# A nanobody against a YCII-related domain

A glycine, the first of two in a row along a β-strand, is the most distinctive residue of this site on a YCII-related domain-containing protein from Micrococcales. With no side chains to cover it, the backbone there lies open, beside a helical surface that mixes hydrophobic and acidic residues. The binder is a nanobody (VHH).

Target sequence: MAQEYVVLLHGDERVWAEAEEAARATAYAAHGRFVEQCEERGHTITGGAELAPAGTSLLVRVPEVGGAPVVTDGPFLETVEQLGGYYQVRTDDVHDLARLVAGLLLGPEDGTVEIRPVVTEGETEAAGADVAARATADA

Starting nanobody: EVQLVESGGGLVQTGGSLRLSCTASGSISNFLYIGWYRQVPGTQYELVAGIIPMGFIKYEDSVKGRFTISRDNAKNTLYLQMNSLKPEDTGMYYCAGKEFSEKEMSWGQGTQVTVSS

The two are predicted to dock like this:
Amino acid sequence: MAQEYVVLLHGDERVWAEAEEAARATAYAAHGRFVEQCEERGHTITGGAELAPAGTSLLVRVPEVGGAPVVTDGPFLETVEQLGGYYQVRTDDVHDLARLVAGLLLGPEDGTVEIRPVVTEGETEAAGADVAARATADA
Amino acid sequence: EVQLVESGGGLVQTGGSLRLSCTASGSISNFLYIGWYRQVPGTQYELVAGIIPMGFIKYEDSVKGRFTISRDNAKNTLYLQMNSLKPEDTGMYYCAGKEFSEKEMSWGQGTQVTVSS
Repeated sequence: MAQEYVVLLHGDERVWAEAEEAARATAYAAHGRFVEQCEERGHTITGGAELAPAGTSLLVRVPEVGGAPVVTDGPFLETVEQLGGYYQVRTDDVHDLARLVAGLLLGPEDGTVEIRPVVTEGETEAAGADVAARATADA
Repeated sequence: EVQLVESGGGLVQTGGSLRLSCTASGSISNFLYIGWYRQVPGTQYELVAGIIPMGFIKYEDSVKGRFTISRDNAKNTLYLQMNSLKPEDTGMYYCAGKEFSEKEMSWGQGTQVTVSS
């Protein structure tokens, strides 16, 4: 049965910003090959986008229960790697998807890709309102 | 089901310019990839220019430097600016792409481009 995953593309924004045009073009071409390979191997891409730099994001929190929201600029974490893009992919072979994702890491940007399953309707032991039921599903 | 409608084709002299437009019935942002294809007399379609959301733009070698693909998400429109046109650019031009989650390409009806010598 096919399951939905989010493919989270983390990378060093400074390395990306400082890369030569040819190196960025190579990275973008790897995404073109990834899309083609997904089509060929039965991985259905259901969404995706390149994201603007993390510093352009808005961070929203409510520090006190019932209190006023506080809005500040990103990034969320002061880390070397920041989220730069994502795909949503439906597949019945996440390990094959992982092999294709490795092709995205051969570019100039030194990054990490995280593939995380989406919680879906109908799972008996998956995430939900009950923390205890969730804990037993992880066993 | 998304519909793609092309416009902007016509007759132009060698060295001239045309701007093709493709309007989608749904959001242009829903496409995994979208681009312009052309059919030279015969049966083969060739990709002229294409774009994916992750920023990859691909041009067929013979049009690089002369054609520019772009999009306006607010207007749900894909454009092809064609400069320095040559007689060999003559053909039927199609807007086509594949939406996220879909297995099949969506194709427009085509717009004719004729470059006279």

Residues are numbered sequentially along each chain, without an antibody numbering scheme. However plausible they look, all structures and binding effects here are computed, not measured.

At the start, the binder's CDR3 lays Phe100 over the target's Gly47 and Gly48, while Ser101 and Lys98 meet target Ile45 and Glu39, respectively. CDR1 contributes Leu32 and Tyr33, and CDR2 contributes Ile52, Met54 and Phe56. Each mutant is made from and compared with the template, the best design up to that point.

## The glycine pair and its surroundings

Should the binder carry F100A, its predicted affinity for the target falls steeply. In the template, Phe100 covers the target strand from Ile45 through Thr46 and Gly47 to Gly48. With alanine, the complex cannot be modelled with confidence. A flat ring can lie close against exposed backbone, and a methyl group probably leaves most of that surface bare.

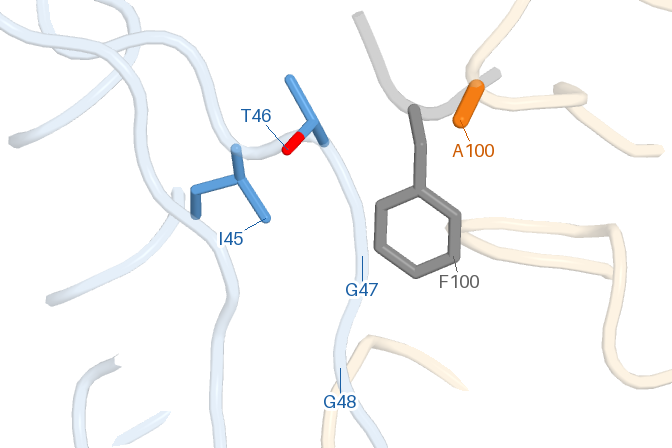
F100A beside target Ile45, Thr46, Gly47 and Gly48, with the old side chain in gray, the new one in orange and target residues in blue. Each close-up shows one of several predicted models, with close polar atoms joined by dashes; only those that persist from model to model count as bonds in the text.

Between L32Y and the template, predicted binding favors the template by a wide margin. The binder's Leu32, in CDR1, touches both Val35 on the target helix and Ile45 on the strand. The tyrosine mutant finds no reliable docking position. Its long, rigid side chain may fit poorly between these two aliphatic residues.

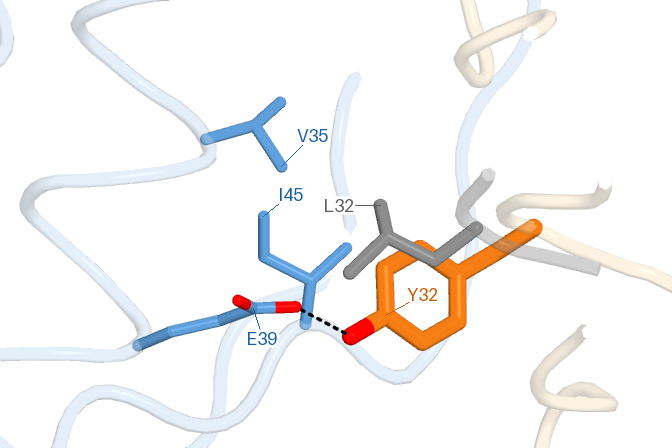
L32Y with target Val35, Glu39 and Ile45.

Judged against the template, the G55N mutant's modelled hold on the target is neither firmer nor looser. The binder's Gly55, in CDR2, only grazes target Tyr28 and Glu50, whereas asparagine rests against Tyr28. The added contact appears too peripheral to matter, and glycine stays.

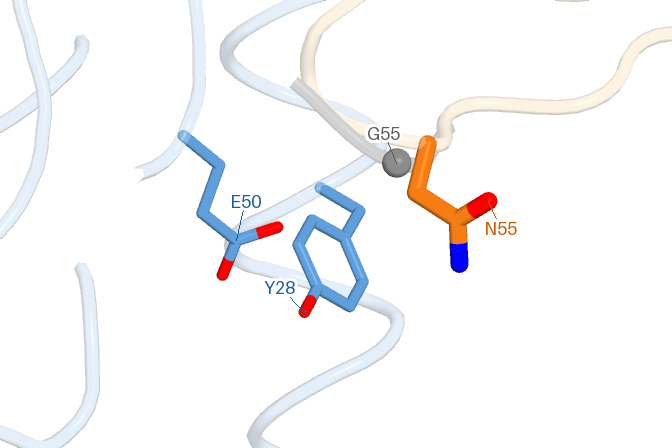
G55N with target Tyr28 and Glu50.

With S101G in the binder, affinity is expected to rise. Residue 101 of CDR3 forms a hydrogen bond from its backbone to that of target Ile45, and glycine keeps it. Elsewhere, binder Met54 gains a contact with target Leu9. The contacts do not clearly explain the gain, though a more flexible backbone may let the loop settle against the strand. S101G becomes part of the template.

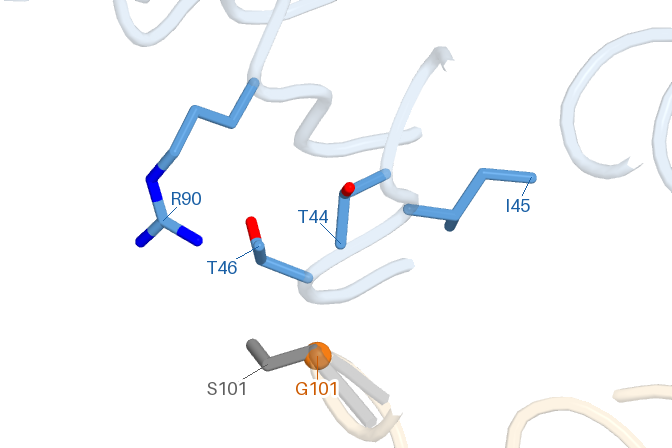
S101G with target Thr44, Ile45, Thr46 and Arg90.

## Glu39 and the neighboring strand

Setting K98Y against the template gives the template a large advantage in computed binding. The binder's Lys98, in CDR3, lies against Glu39 of the target helix and forms a salt bridge with it. With tyrosine, no dependable binding mode emerges. The mutation removes a positive charge and adds a bulky ring at once, so either could be responsible.

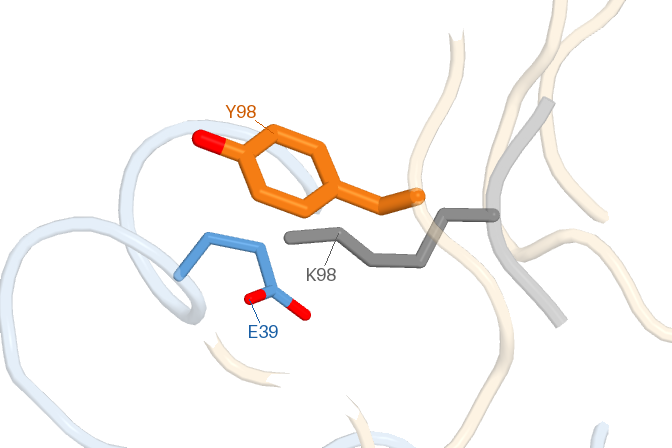
K98Y with target Glu39.

Compared with the template, the L32T mutant has a looser predicted hold. Threonine still touches target Ile45 and adds a hydrogen bond to its backbone, but loses leucine's contact with Val35. The new polar bond apparently does not repay the loss of a hydrophobic link between helix and strand. Leu32 is retained.

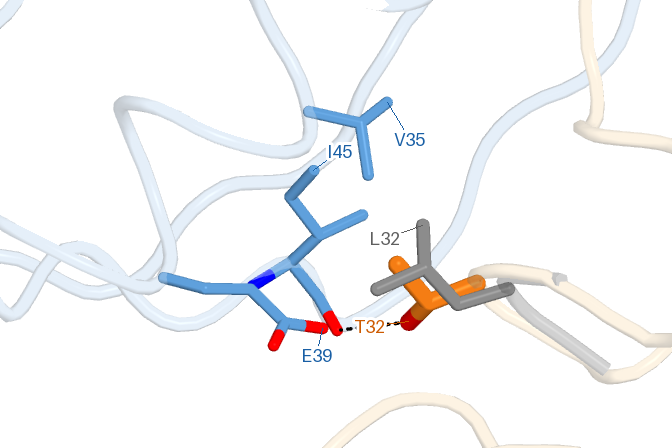
L32T with target Val35, Glu39 and Ile45.

If the binder carries F100L, its computed affinity drops sharply. The phenylalanine's contacts along target Ile45 to Gly48 give way to a complex too uncertain to interpret. Leucine is also hydrophobic, so hydrophobicity alone seems insufficient; its branched end offers no flat face to the glycines.

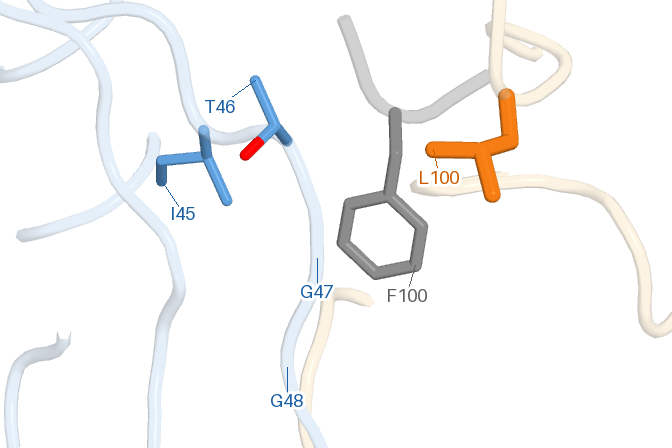
F100L with target Ile45, Thr46, Gly47 and Gly48.

For F100T versus the template, modelled binding is heavily on the template's side. Once more the mutant has no trustworthy placement on the target. Threonine is short, branched and partly polar, and presumably cannot span the stretch of strand that phenylalanine covers.

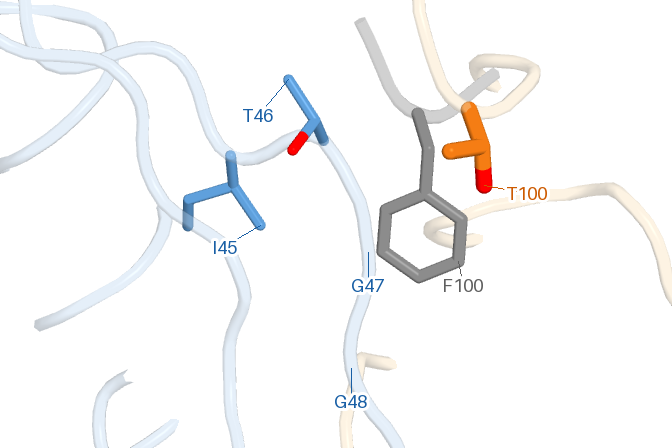
F100T with target Ile45, Thr46, Gly47 and Gly48.

Next to the template, the F100H mutant's expected grip is much looser. Histidine keeps a planar aromatic ring, yet its complex is also uncertain. The imidazole is smaller and more polar than a phenyl ring, which suggests that the target's glycine patch needs size and nonpolar character as well as flatness. The template still differs from the start only by S101G.

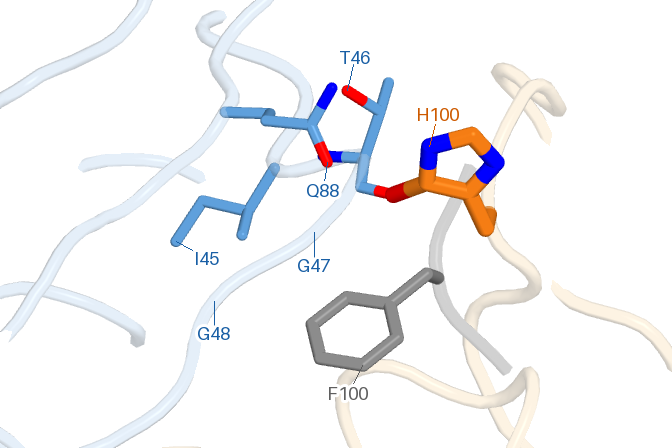
F100H with target Ile45, Thr46, Gly47, Gly48 and Gln88.

## CDR2 between strand and helix

Should the binder carry P53V, its predicted affinity rises. Pro53 of CDR2 merely brushes target Gly48, Ala49 and Glu50, while valine settles against Gly48. Its neighbors adjust: binder Ile52 trades target His31 for Val35, and Met54 loses Leu9 and Gly85. A compact hydrophobic group plausibly fills the space over the glycine, and removing proline's constraint may also help the loop shift. The template is now P53V/S101G.

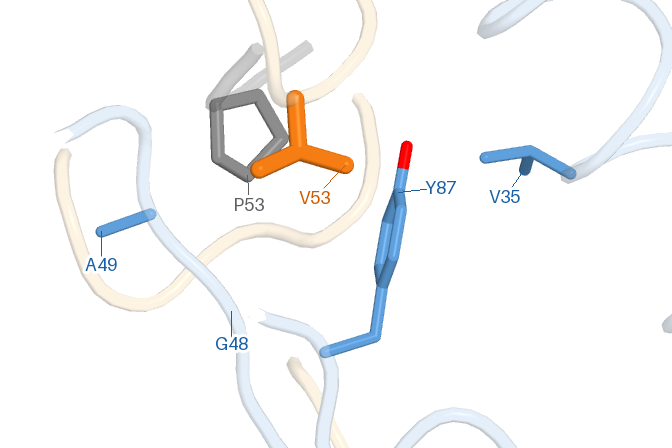
P53V with target Val35, Gly48, Ala49 and Tyr87.

Between V53Y and this template, the computed advantage lies strongly with the template. Tyrosine keeps valine's contact with target Gly48, extends to Ala49 and Tyr87, and forms hydrogen bonds to the backbones of Ala49 and Tyr86. Meanwhile, binder Met54 loses Ala49, Tyr86 and Tyr87. The ring seems to gain its contacts by displacing its neighbor, so a residue can look better on its own while the interface suffers.

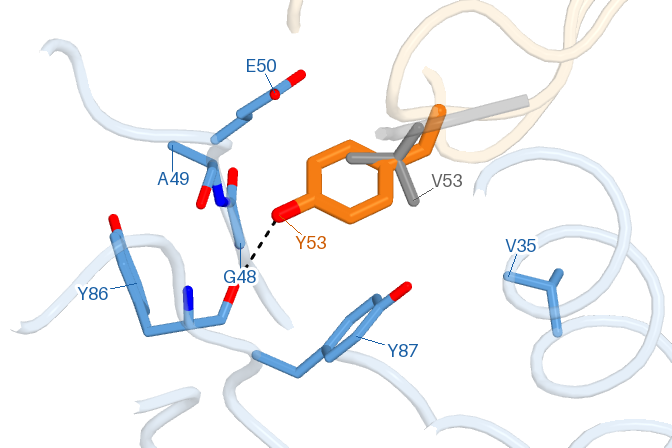
V53Y with target Val35, Gly48, Ala49, Glu50, Tyr86 and Tyr87.

Judged against the template, the G55Y mutant's modelled hold is far looser. Glycine lightly touches target Tyr28, and tyrosine makes no lasting contact with the target at all. So small a change in contacts does not explain the loss. One possibility is that the loop needs a backbone shape that glycine and asparagine, tolerated earlier, adopt more readily than tyrosine.

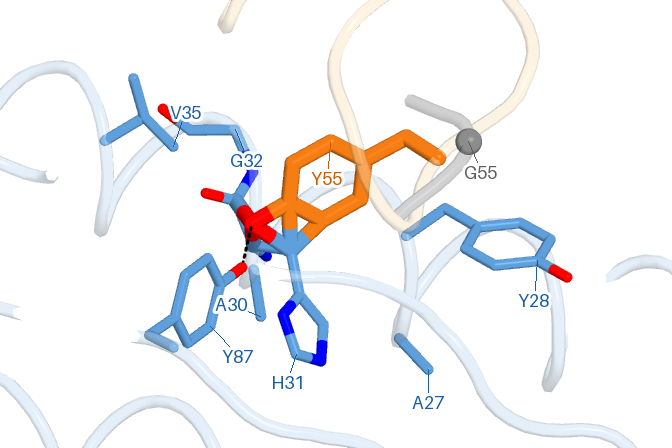
G55Y with target Tyr28, His31, Gly32, Val35 and Tyr87.

## The strand from Ile45 to Glu50

With F100L placed in the P53V/S101G template, affinity is again expected to fall steeply. This time the contacts can be read: leucine touches target Ile45, Thr46 and Gly47 but misses Gly48, which phenylalanine reaches. Binder Ile52 also loses target Val35. Incomplete cover of the glycine pair may therefore unsettle packing in another loop.

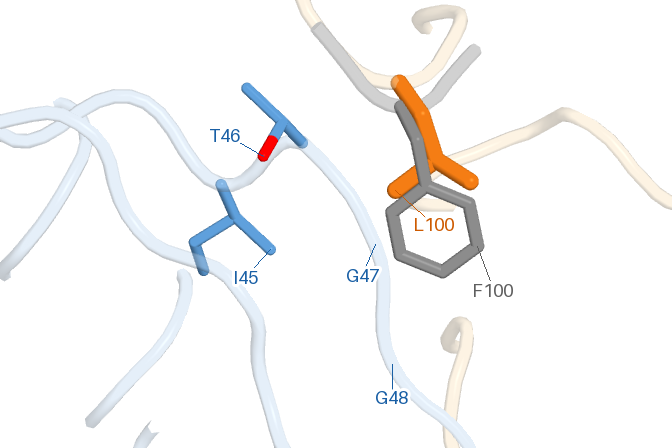
F100L in the P53V/S101G template, with target Ile45, Thr46, Gly47 and Gly48.

For M54A versus the template, predicted binding gives the template a wide lead. The binder's Met54, in CDR2, reaches among His31 of the target helix and Ala49, Glu50, Tyr86 and Tyr87 of the strands. Alanine retains only His31. Shortening the side chain most likely empties a recess that methionine fills.

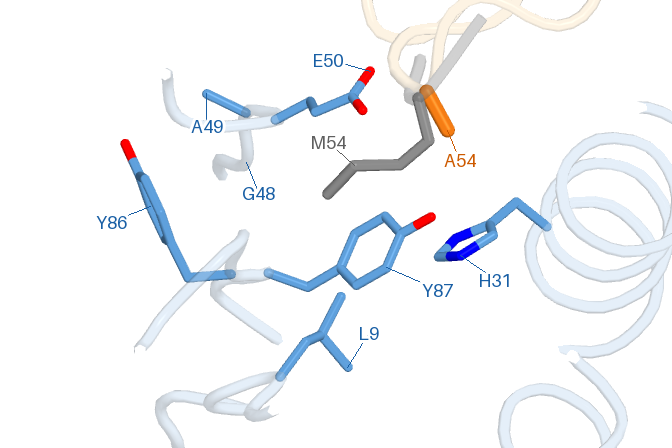
M54A with target His31, Ala49, Glu50, Tyr86 and Tyr87.

Relative to the template, the M54F mutant's computed hold is about as firm. Phenylalanine keeps target His31, Ala49, Glu50 and Tyr87, loses Tyr86, and adds Leu9 and Gly85; binder Val53 also comes to touch Tyr87. The recess appears to accept either large hydrophobic side chain, and the extra contacts bring no clear benefit. Met54 stays.

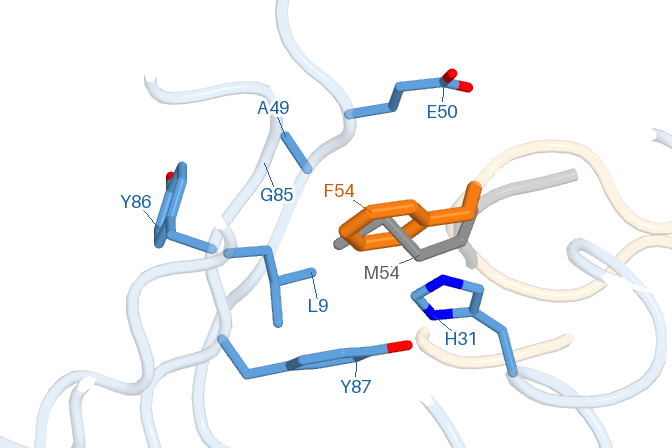
M54F with target Leu9, His31, Ala49, Glu50, Gly85, Tyr86 and Tyr87.

## Around Val35

If the binder carries L32F, its predicted affinity falls. Phenylalanine keeps target Val35 but loses Ile45, the reverse of what threonine does. Farther away, the template's salt bridge from binder Lys58 to target Glu36 disappears, while Met54 gains Gly85. Of the residues tried at position 32, only leucine is seen to touch helix and strand together, which may be why it fares best.

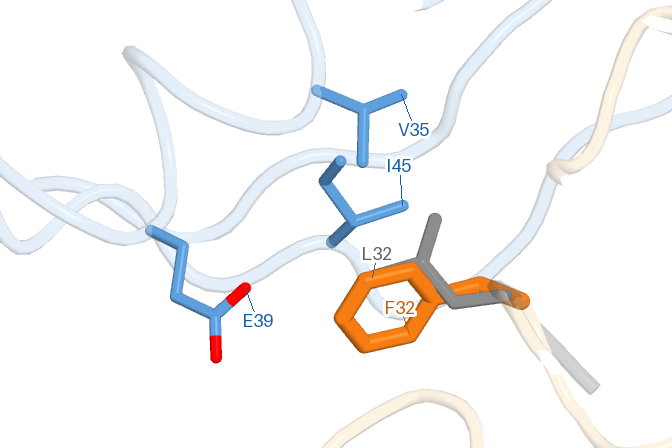
L32F with target Val35, Glu39 and Ile45.

Setting F100I against the template leaves the template far ahead in modelled binding. Isoleucine touches only target Thr46 and Gly47, giving up Ile45 and Gly48 at either end. Binder Tyr33 loses its hydrogen bond and packing with target Glu39, and Ile52 loses Val35, although Met54 gains Gly85. As with leucine, a poorer fit on the strand seems to spread to the helix.

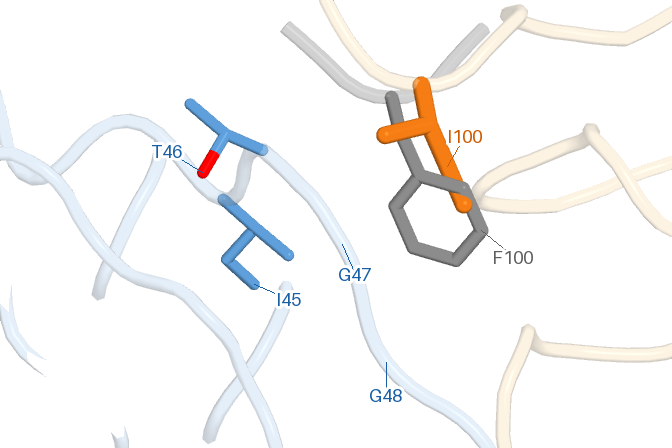
F100I with target Ile45, Thr46, Gly47 and Gly48.

Judged against the template, the I52Y mutant's predicted hold is firmer. Ile52 of CDR2 rests on Gly32 and Val35 of the target helix. Tyrosine preserves both contacts and adds a hydrogen bond to Glu36. Its ring probably suits the opening over the helical glycine while bringing a hydroxyl within reach of the acidic side chain. I52Y joins the template.

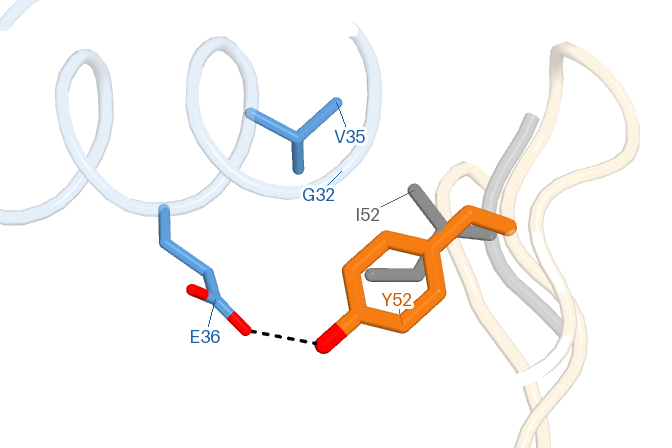
I52Y with target Gly32, Val35 and Glu36.

## The whole interface

The best design overall is I52Y/P53V/S101G. It has a confidently modelled interface and is predicted to bind far better than the starting nanobody.

Final nanobody: EVQLVESGGGLVQTGGSLRLSCTASGSISNFLYIGWYRQVPGTQYELVAGIYVMGFIKYEDSVKGRFTISRDNAKNTLYLQMNSLKPEDTGMYYCAGKEFGEKEMSWGQGTQVTVSS

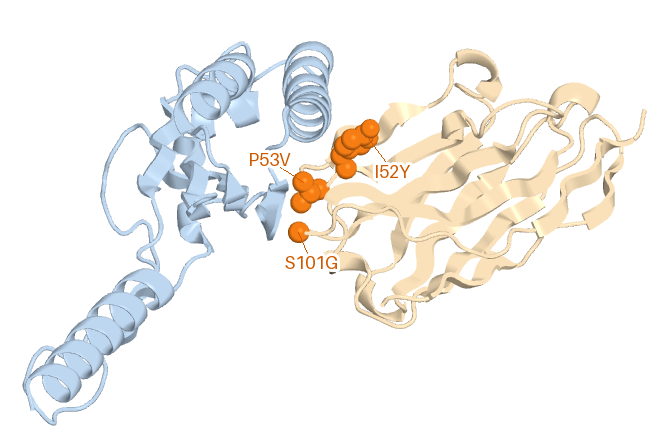
The final complex, with the target in pale blue, the binder in pale orange and the side chains of I52Y/P53V/S101G as orange spheres.

Along the target strand, the predictions favor a large, flat, nonpolar ring over Ile45 to Gly48. Binder Phe100 supplies it, and every smaller, branched or more polar replacement tried fares much worse. Beside it, glycine is preferred to serine at 101 and keeps the backbone bond to Ile45. Position 53 does best with a compact valine against Gly48, leaving room for a large hydrophobic residue at 54, methionine or phenylalanine, to reach target His31, Ala49 and Tyr87.

On the helix, the predictions favor hydrophobic packing together with partners for the glutamates. Binder Leu32 links target Val35 to Ile45, Tyr52 covers Gly32 and Val35 while bonding to Glu36, and Lys98 pairs with Glu39. Binder Tyr33 at Glu39, Lys58 at Glu36 and Phe56 on Tyr28, Ala29 and Gly32 complete the modelled interface, though no mutant tests them.

The changes to avoid, on these predictions, are shortening residue 54, replacing Phe100, putting threonine or an aromatic ring at 32, and putting tyrosine at 53, 55 or 98. An added contact is favored when it leaves the existing fit to both strand and helix largely in place.